Changing a nanobody against thioredoxin, round by round

The target is thioredoxin: MKVTVQLFTAKWCGPCKIYKPLVRKLMKDSNAKFEEFDADEDDEAFRKLNVKNVPTLIVFNDGVQAASVIGAVRKAELLDKLGEWHVFDDS

The starting nanobody, numbered sequentially along its chain: EVQLVESGGGLVQAGESLRLSCAASGSIDSDYWVGWYRQPPGKQREGVAAIFSNGTTHYAESVKGRFAISKANAKNTVYLQMNSLRPEDTAVYYCKVLDRRATYWGQGTQVTVSS

Folding the sequences together gives this model.
Amino acid sequence: MKVTVQLFTAKWCGPCKIYKPLVRKLMKDSNAKFEEFDADEDDEAFRKLNVKNVPTLIVFNDGVQAASVIGAVRKAELLDKLGEWHVFDDS
Amino acid sequence: EVQLVESGGGLVQAGESLRLSCAASGSIDSDYWVGWYRQPPGKQREGVAAIFSNGTTHYAESVKGRFAISKANAKNTVYLQMNSLRPEDTAVYYCKVLDRRATYWGQGTQVTVSS
């Protein structure tokens, strides 16, 4: 199973300034593919995936969207959800 | 097809206020976000403020506390209230709408703030 994590943010988003480094740090402990998209540069990614708010994190299993987290959540909750979605599984 | 028309720009003195409007020719998709951008003379275009479909707003640090974005869905119009204007706010201001099919930009409205 191939896991991909996508994070959608904006440069002018206050919560994103704290959340972005948190997610990056957590993803360093994962073999999942990690992609970041910006609201000022990546309009088509936002449109294609119907991303309506920032920050938003989407998890894909084998190219199929499995889960999403809308808004910034606490580290403990984020770790729990990413684990539930196999983000930290060995590949 | 959506057309965006900005209005409300002009020449003002430092410390004064202006209210920009961005009127859409068609229905704006309320499930996406709308933003205001500006391009100062000789500089790259930069984000100023955005409002998302759930009403969440974001601001560039340089305008936080002075500018306010709002949306009137019944009028297909987004506003930018600009208070305590400074010479460095001088720019062409653009609105941007991200729709499910395309990205739309207005043609811009000039704001000039003299000291």
């Amino acid at each position: 199973m191939k896991v991909t994590v996508q994070l959608f943010t904006a440069k002018w988003c206050g919560p994103c300034k704290i959340y972005k480094p948190l997610v990056r740090k957590l993803m360093k402990d994962s073999n999942a593919k990690f992609e970041e998209f910006d609201a000022d540069e990546d309009d088509e990614a936002f449109r294609k995936l119907n991303v309506k708010n920032v920050p938003t994190l989407i998890v894909f299993n084998d190219g199929v969207q499995a889960a999403s987290v809308i808004g910034a959540v606490r580290k403990a909750e984020l770790l729990d959800k990413l684990g539930e979605w196999h983000v930290f599984d060995d590949s | 097809e959506v057309q965006l028309v900005e209005s409300g720009g002009g020449l003002v003195q430092a410390g004064e206020s202006l209210r920009l409007s961005c009127a859409a020719s068609g229905s704006i998709d309320s499930d996406y976000w709308v933003g205001w951008y500006r391009q100062p003379p000789g500089k790259q275009r930069e984000g100023v403020a955005a409002i998302f479909s759930n009403g969440t707003t974001h601001y560039a640090e340089s305008v936080k506390g002075r500018f306010a974005i709002s949306k009137a869905n019944a009028k297909n119009t987004v506003y930018l209230q600009m208070n305590s204007l400074r010479p460095e706010d001088t720019a062409v201001y653009y609105c941007k709408v991200l729709d499910r099919r395309a990205t739309y930009w207005g043609q811009g409205t000039q704001v000039t703030v003299s000291s």

All structures and outcomes here are computed predictions, untested by experiment.

Round 1. We begin with Asn54→Ser/Thr103→Arg. The binder's Asn54, in CDR2, hydrogen-bonds to target Asn53, and its Thr103, in CDR3, to target Asp43 and Arg47. The result is likely a far poorer binder than the starting design, which stays. No reliable pose emerges. Lost hydrogen bonds may be the cause, but the two changes cannot be separated.

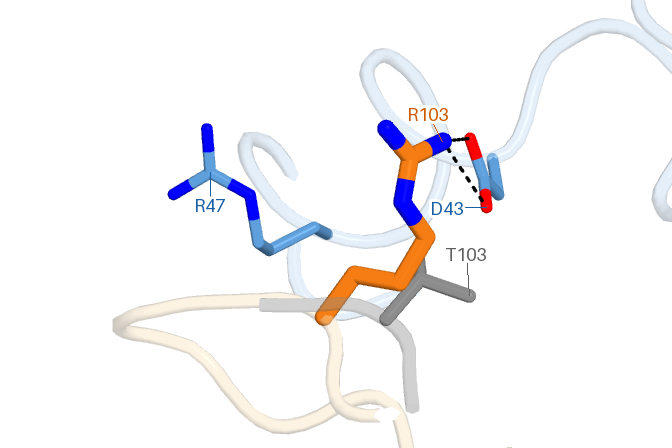
Thr103→Arg near target Asp43 and Arg47, with the old side chain gray, the new one orange and target residues blue. These views use one predicted model apiece and draw its polar contacts as dashes; the discussion ignores those that don't recur across predictions.

Round 2. Tyr59→Leu alters a CDR2 residue that only grazes target Trp12. The predicted effect on binding is favorable, and the change is carried forward. Leucine is just as peripheral, but neighboring binder His58 gains a hydrogen bond to target Asn53, so the benefit may be indirect.

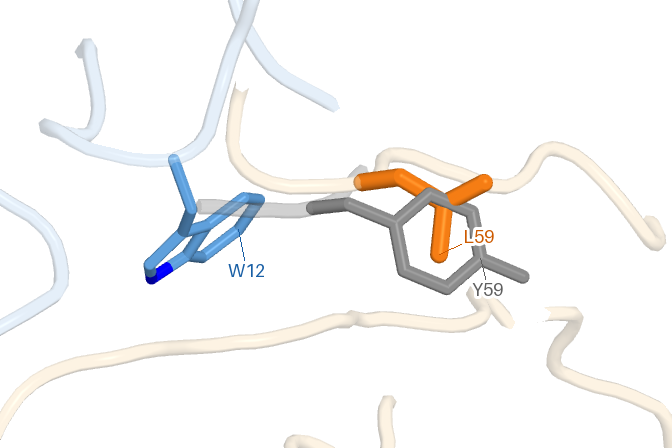
Tyr59→Leu near target Trp12.

Round 3. Arg101→Tyr/Thr103→Glu changes two CDR3 residues: the first brushes target Arg47, and the second bonds to it and to target Asp43. Together they sharply lower predicted affinity relative to the best design so far. The binder has no convincing placement, perhaps partly because glutamate brings negative charge beside Asp43.

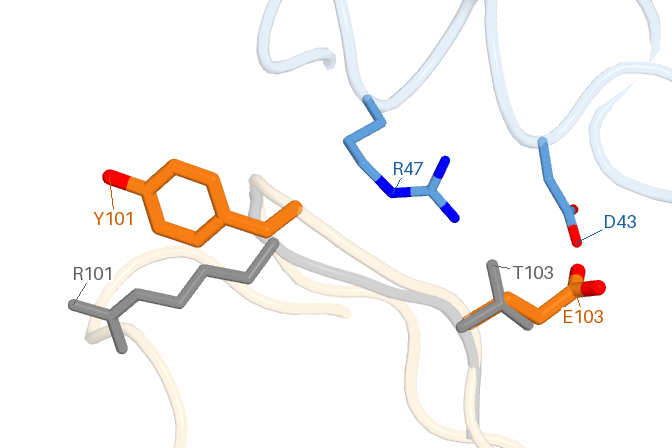
Arg101→Tyr/Thr103→Glu overlaid on the earlier pose, with target Asp43 and Arg47.

Round 4. Ala102→Glu/Thr103→Asn replaces the same threonine and a CDR3 alanine in faint contact with target Arg47. Adding the pair should make binding much weaker. The modelled pose is unreliable. Asparagine can form hydrogen bonds, but perhaps not with threonine's geometry, and the glutamate may also interfere.

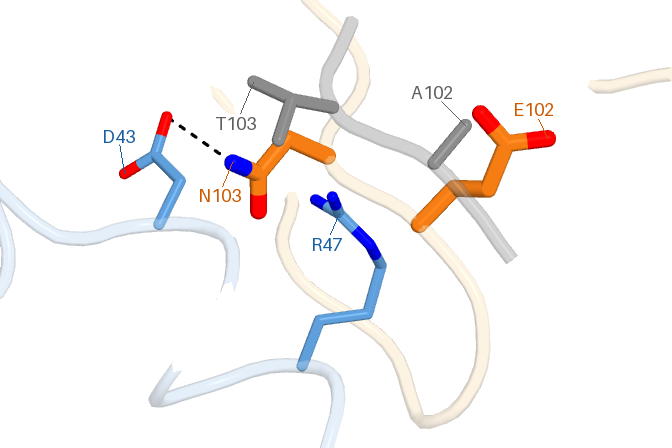
Ala102→Glu/Thr103→Asn near target Asp43 and Arg47.

Round 5. Arg101→Glu reverses the charge of a CDR3 residue that skims target Arg47. It probably leaves binding about as tight as before, and is not kept. Glutamate also hardly reaches Arg47, which may be why the opposite charges bring no clear gain.

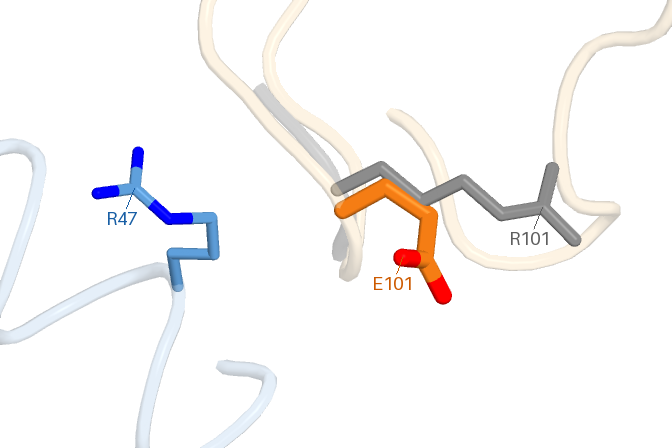
Arg101→Glu near target Arg47.

Round 6. Asp99→Gln changes a CDR3 residue whose backbone hydrogen-bonds to target Arg47. The variant is predicted to bind far worse and has no dependable pose. Glutamine offers the same backbone, so that contact does not explain the loss. The aspartate side chain may help shape the loop.

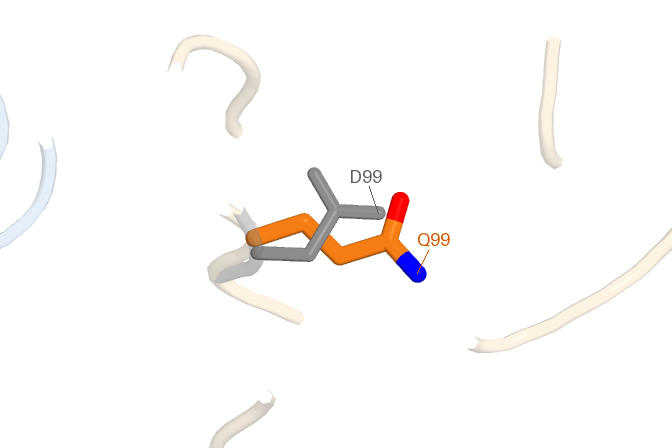
Asp99→Gln overlaid on the earlier pose, with no target residue close enough to draw.

Round 7. Next comes Val34→Thr/His58→Asn. Binder Val34, in CDR1, has no lasting target contact, while His58, in CDR2, rests against target Trp12 and Val54 and hydrogen-bonds to target Asn53 and the Val54 backbone. The prediction is a much poorer binder, with no trustworthy pose. Its contacts make the histidine the likelier loss.

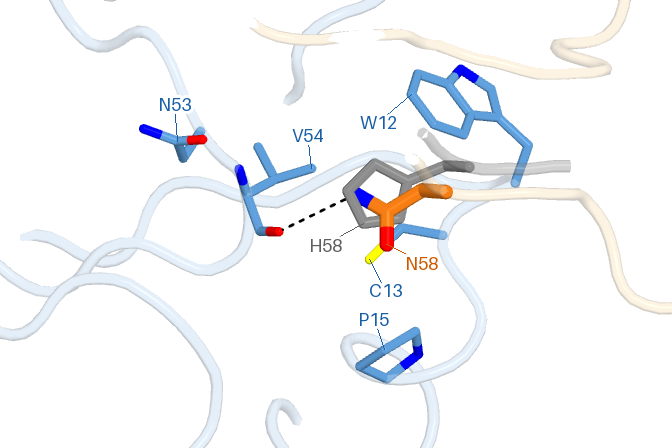
His58→Asn among target Trp12, Asn53 and Val54.

Round 8. Leu98→Gly/Thr103→Ser trims two CDR3 side chains: leucine lies against target Asp43 and Arg47, and threonine bonds to both. The computed verdict on binding is strongly unfavorable, and the pose is uncertain. Serine keeps a hydroxyl, so reduced packing or a floppier loop may be responsible.

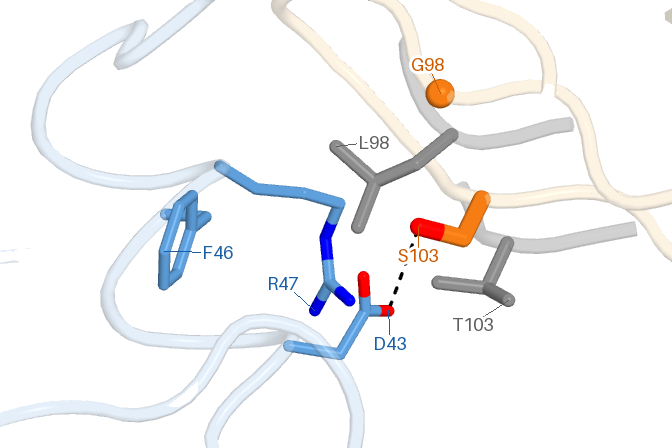
Leu98→Gly/Thr103→Ser near target Asp43, Phe46 and Arg47.

Round 9. His58→Asn/Ala102→Gly replaces the histidine lying against target Trp12 and Val54, along with the alanine at the fringe of target Arg47. This greatly lowers predicted affinity and leaves no credible pose. The change shared with round 7 is suspect, although glycine could also loosen CDR3.

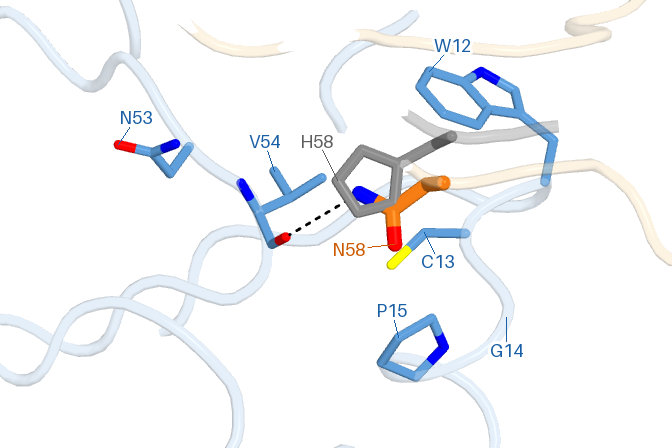
His58→Asn near target Trp12, Cys13, Asn53 and Val54.

Round 10. Trp33→Val/Lys96→Gln spans CDR1 and CDR3. The tryptophan presses against target Trp12 and Ala39, while the lysine bonds to that alanine's backbone and forms a salt bridge with target Asp43. Adding both changes should weaken binding greatly. No clear pose results, plausibly because a broad aromatic surface and a charge pair vanish together.

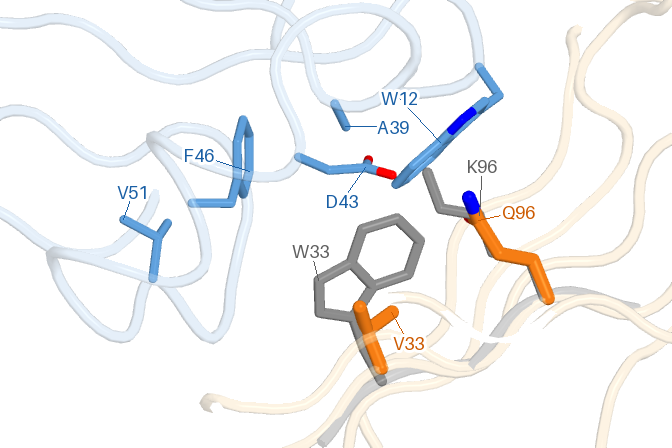
Trp33→Val/Lys96→Gln overlaid on the earlier pose, with target Trp12, Ala39 and Asp43.

Round 11. Thr56→Ala/Arg101→Glu alters CDR2 and CDR3 residues that lightly touch target Asn53 and Arg47, respectively. The pair probably leaves the nanobody binding more tightly, and both join Leu59 in the best design so far. Ala56 now nestles against Asn53, and binder Asn54 gains a hydrogen bond to the backbone of target Lys52. Glu101 remains peripheral and was neutral alone, suggesting that the smaller alanine helps by letting CDR2 settle closer.

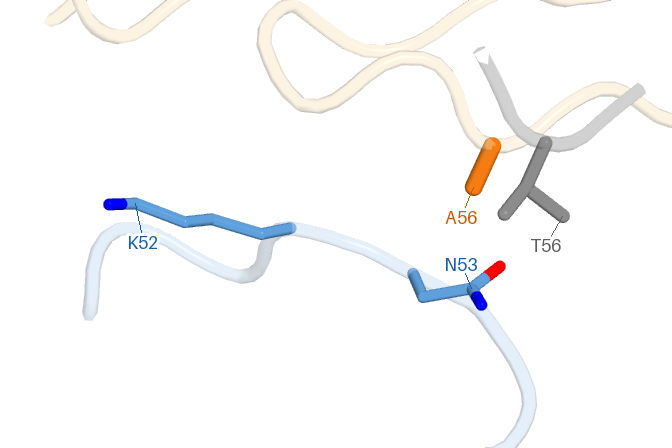
Thr56→Ala near target Lys52 and Asn53.

Round 12. Tyr32→Ile/Ala56→Thr replaces a CDR1 tyrosine that currently has no stable target contact, and restores threonine beside target Asn53. The variant is predicted to bind worse and is dropped. Ile32 meets target Arg47 and Lys52, and Thr56 still touches Asn53, but binder Asp31 loses its contacts with target Asn50 and Lys52. That loss, the returning threonine or both could be responsible.

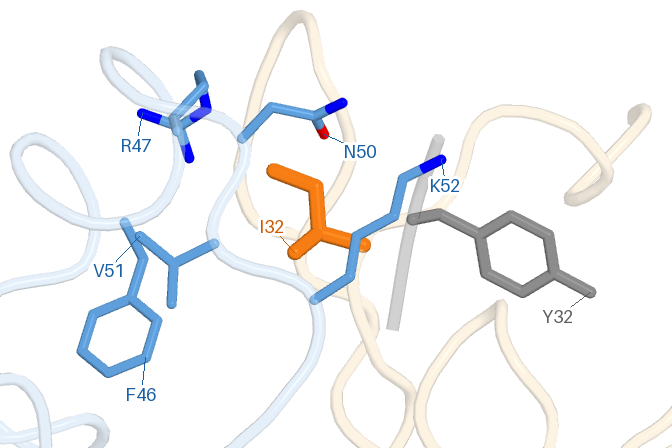
Tyr32→Ile near target Arg47, Asn50 and Lys52.

Round 13. Asp99→Gln returns on the updated design, where the aspartate's backbone still bonds to target Arg47. This is likely a far poorer binder than the best design so far. Again no reliable pose appears, consistent with a structural role for the aspartate.

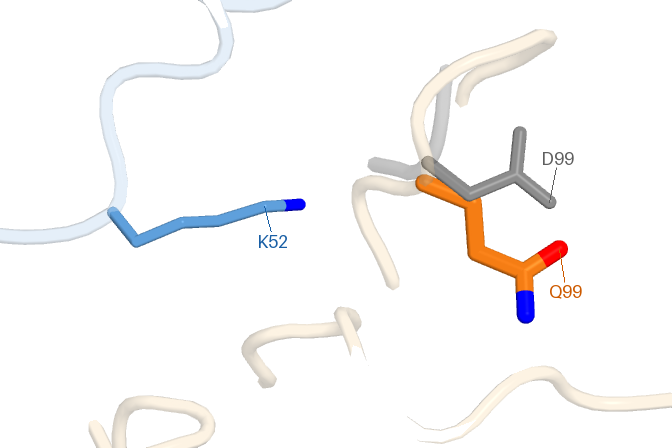
Asp99→Gln with target Lys52.

Round 14. Asp31→Tyr replaces a CDR1 residue that hydrogen-bonds to target Asn50 and forms a salt bridge with target Lys52. The predicted effect on binding is unfavorable. Tyr31 finds no steady partner, and although binder Tyr32 takes up contact with Asn50 and Lys52, CDR2 loses contacts with target Lys52 and Asn53. The exchange seems to cost more than it returns.

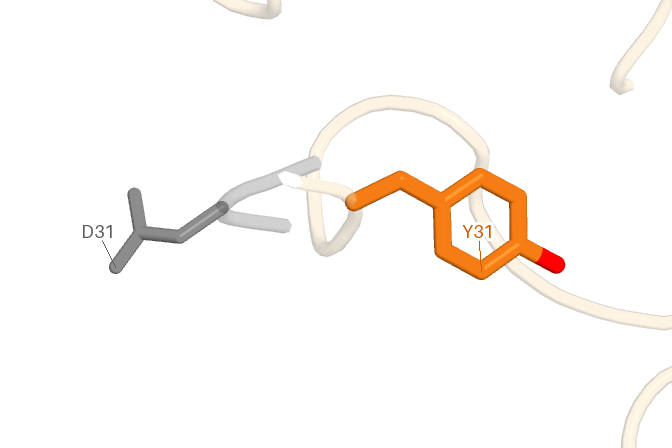
Asp31→Tyr with the old binder overlaid on the new pose and no target residue close enough to draw.

Round 15. Ala50→Phe/Thr103→Lys changes a CDR2 alanine touching target Trp12 and the threonine bonded to target Asp43 and Arg47. The pair steeply lowers predicted affinity, leaving the pose unresolved. Phenylalanine may crowd Trp12, and lysine may be too long or repelled by Arg47.

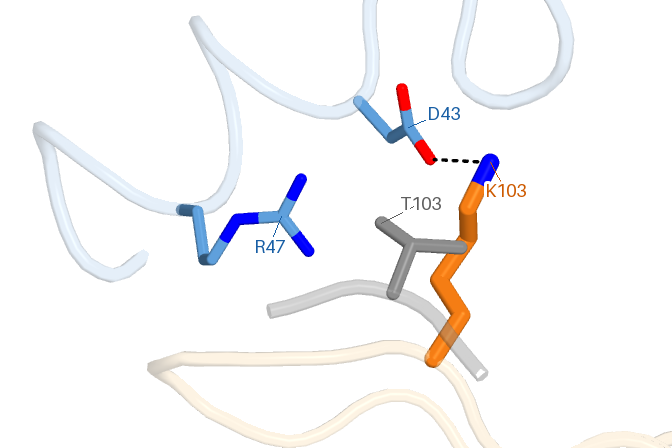
Thr103→Lys near target Asp43 and Arg47.

Round 16. His58→Asn now comes alone, at the position contacting target Trp12, Asn53 and Val54. Adding it should make binding far weaker. With no convincing pose here either, this change is enough to account for rounds 7 and 9. Asparagine is polar too, but probably cannot match the ring's combination of packing and hydrogen bonding.

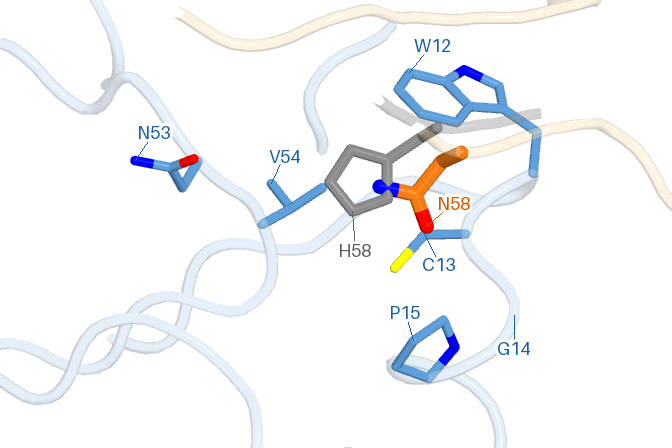
His58→Asn with target Trp12, Pro15, Asn53 and Val54.

Round 17. Asp31→Tyr/Tyr32→Ile changes adjacent CDR1 residues: the aspartate engages target Asn50 and Lys52, while the tyrosine has no steady target partner. The pair probably leaves binding tighter, and both are kept. Ile32 lies against target Arg47 and Asn50, Tyr31 makes no lasting contact, and binder Lys96 and Leu98 lose contacts with target Ala39 and Arg47, respectively. These contacts do not readily explain the gain. Each change appeared earlier in a poorer variant, so their effects may depend on each other, though Ile32 was never tried alone.

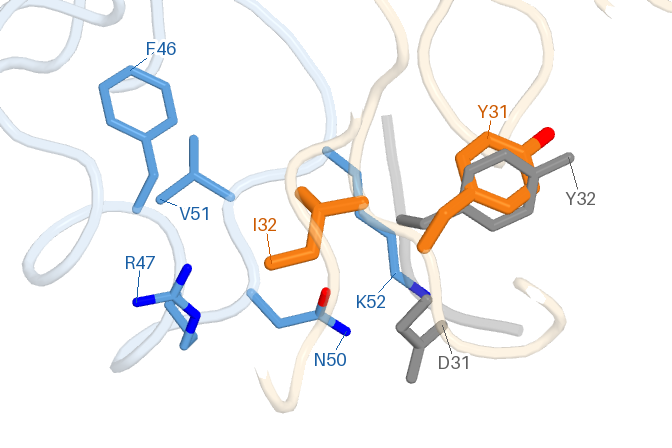
Asp31→Tyr/Tyr32→Ile near target Arg47, Asn50 and Lys52.

The best design overall carries Asp31→Tyr/Tyr32→Ile/Thr56→Ala/Tyr59→Leu/Arg101→Glu. It is predicted to bind far better than the start, with moderate confidence in the modelled interface.

Its sequence: EVQLVESGGGLVQAGESLRLSCAASGSIDSYIWVGWYRQPPGKQREGVAAIFSNGATHLAESVKGRFAISKANAKNTVYLQMNSLRPEDTAVYYCKVLDREATYWGQGTQVTVSS

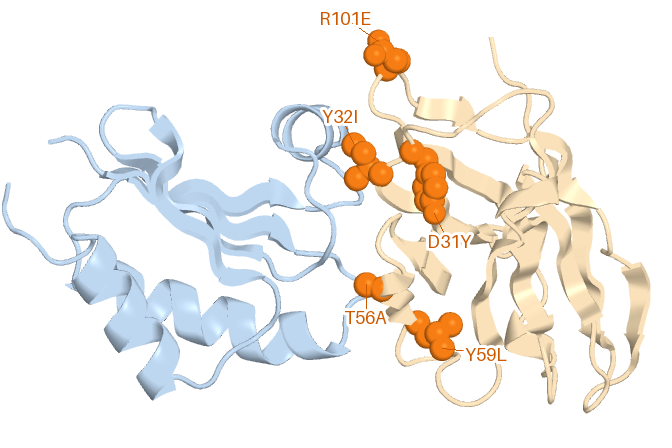
The final complex, with the target pale blue, the binder pale orange and side chains that differ from the start as orange spheres.

The predictions favor a binder that surrounds target Trp12 with rings, here Trp33, Phe52 and His58, alongside a small Ala50. His58 has the clearest support, and also hydrogen-bonds to the target loop at Asn53 and Val54. A small alanine at binder position 56 appears to suit the same loop, while framework Tyr37, never varied, offers a hydrogen bond to target Asp40.

At the target helix bearing Asp43 and Arg47, they favor a binder with positive Lys96, hydrophobic Leu98, aspartate at 99 and a compact hydrogen-bonding Thr103. Every variant replacing that threonine fares far worse, although each carries a second change.

The predicted gains come from the margins of the interface: binder positions 56 and 59, and Tyr31 paired with an aliphatic Ile32, while position 101 accepts either charge. The predictions argue against Asn58, Gln99, Tyr31 on its own, and paired changes that strip or crowd the central contacts.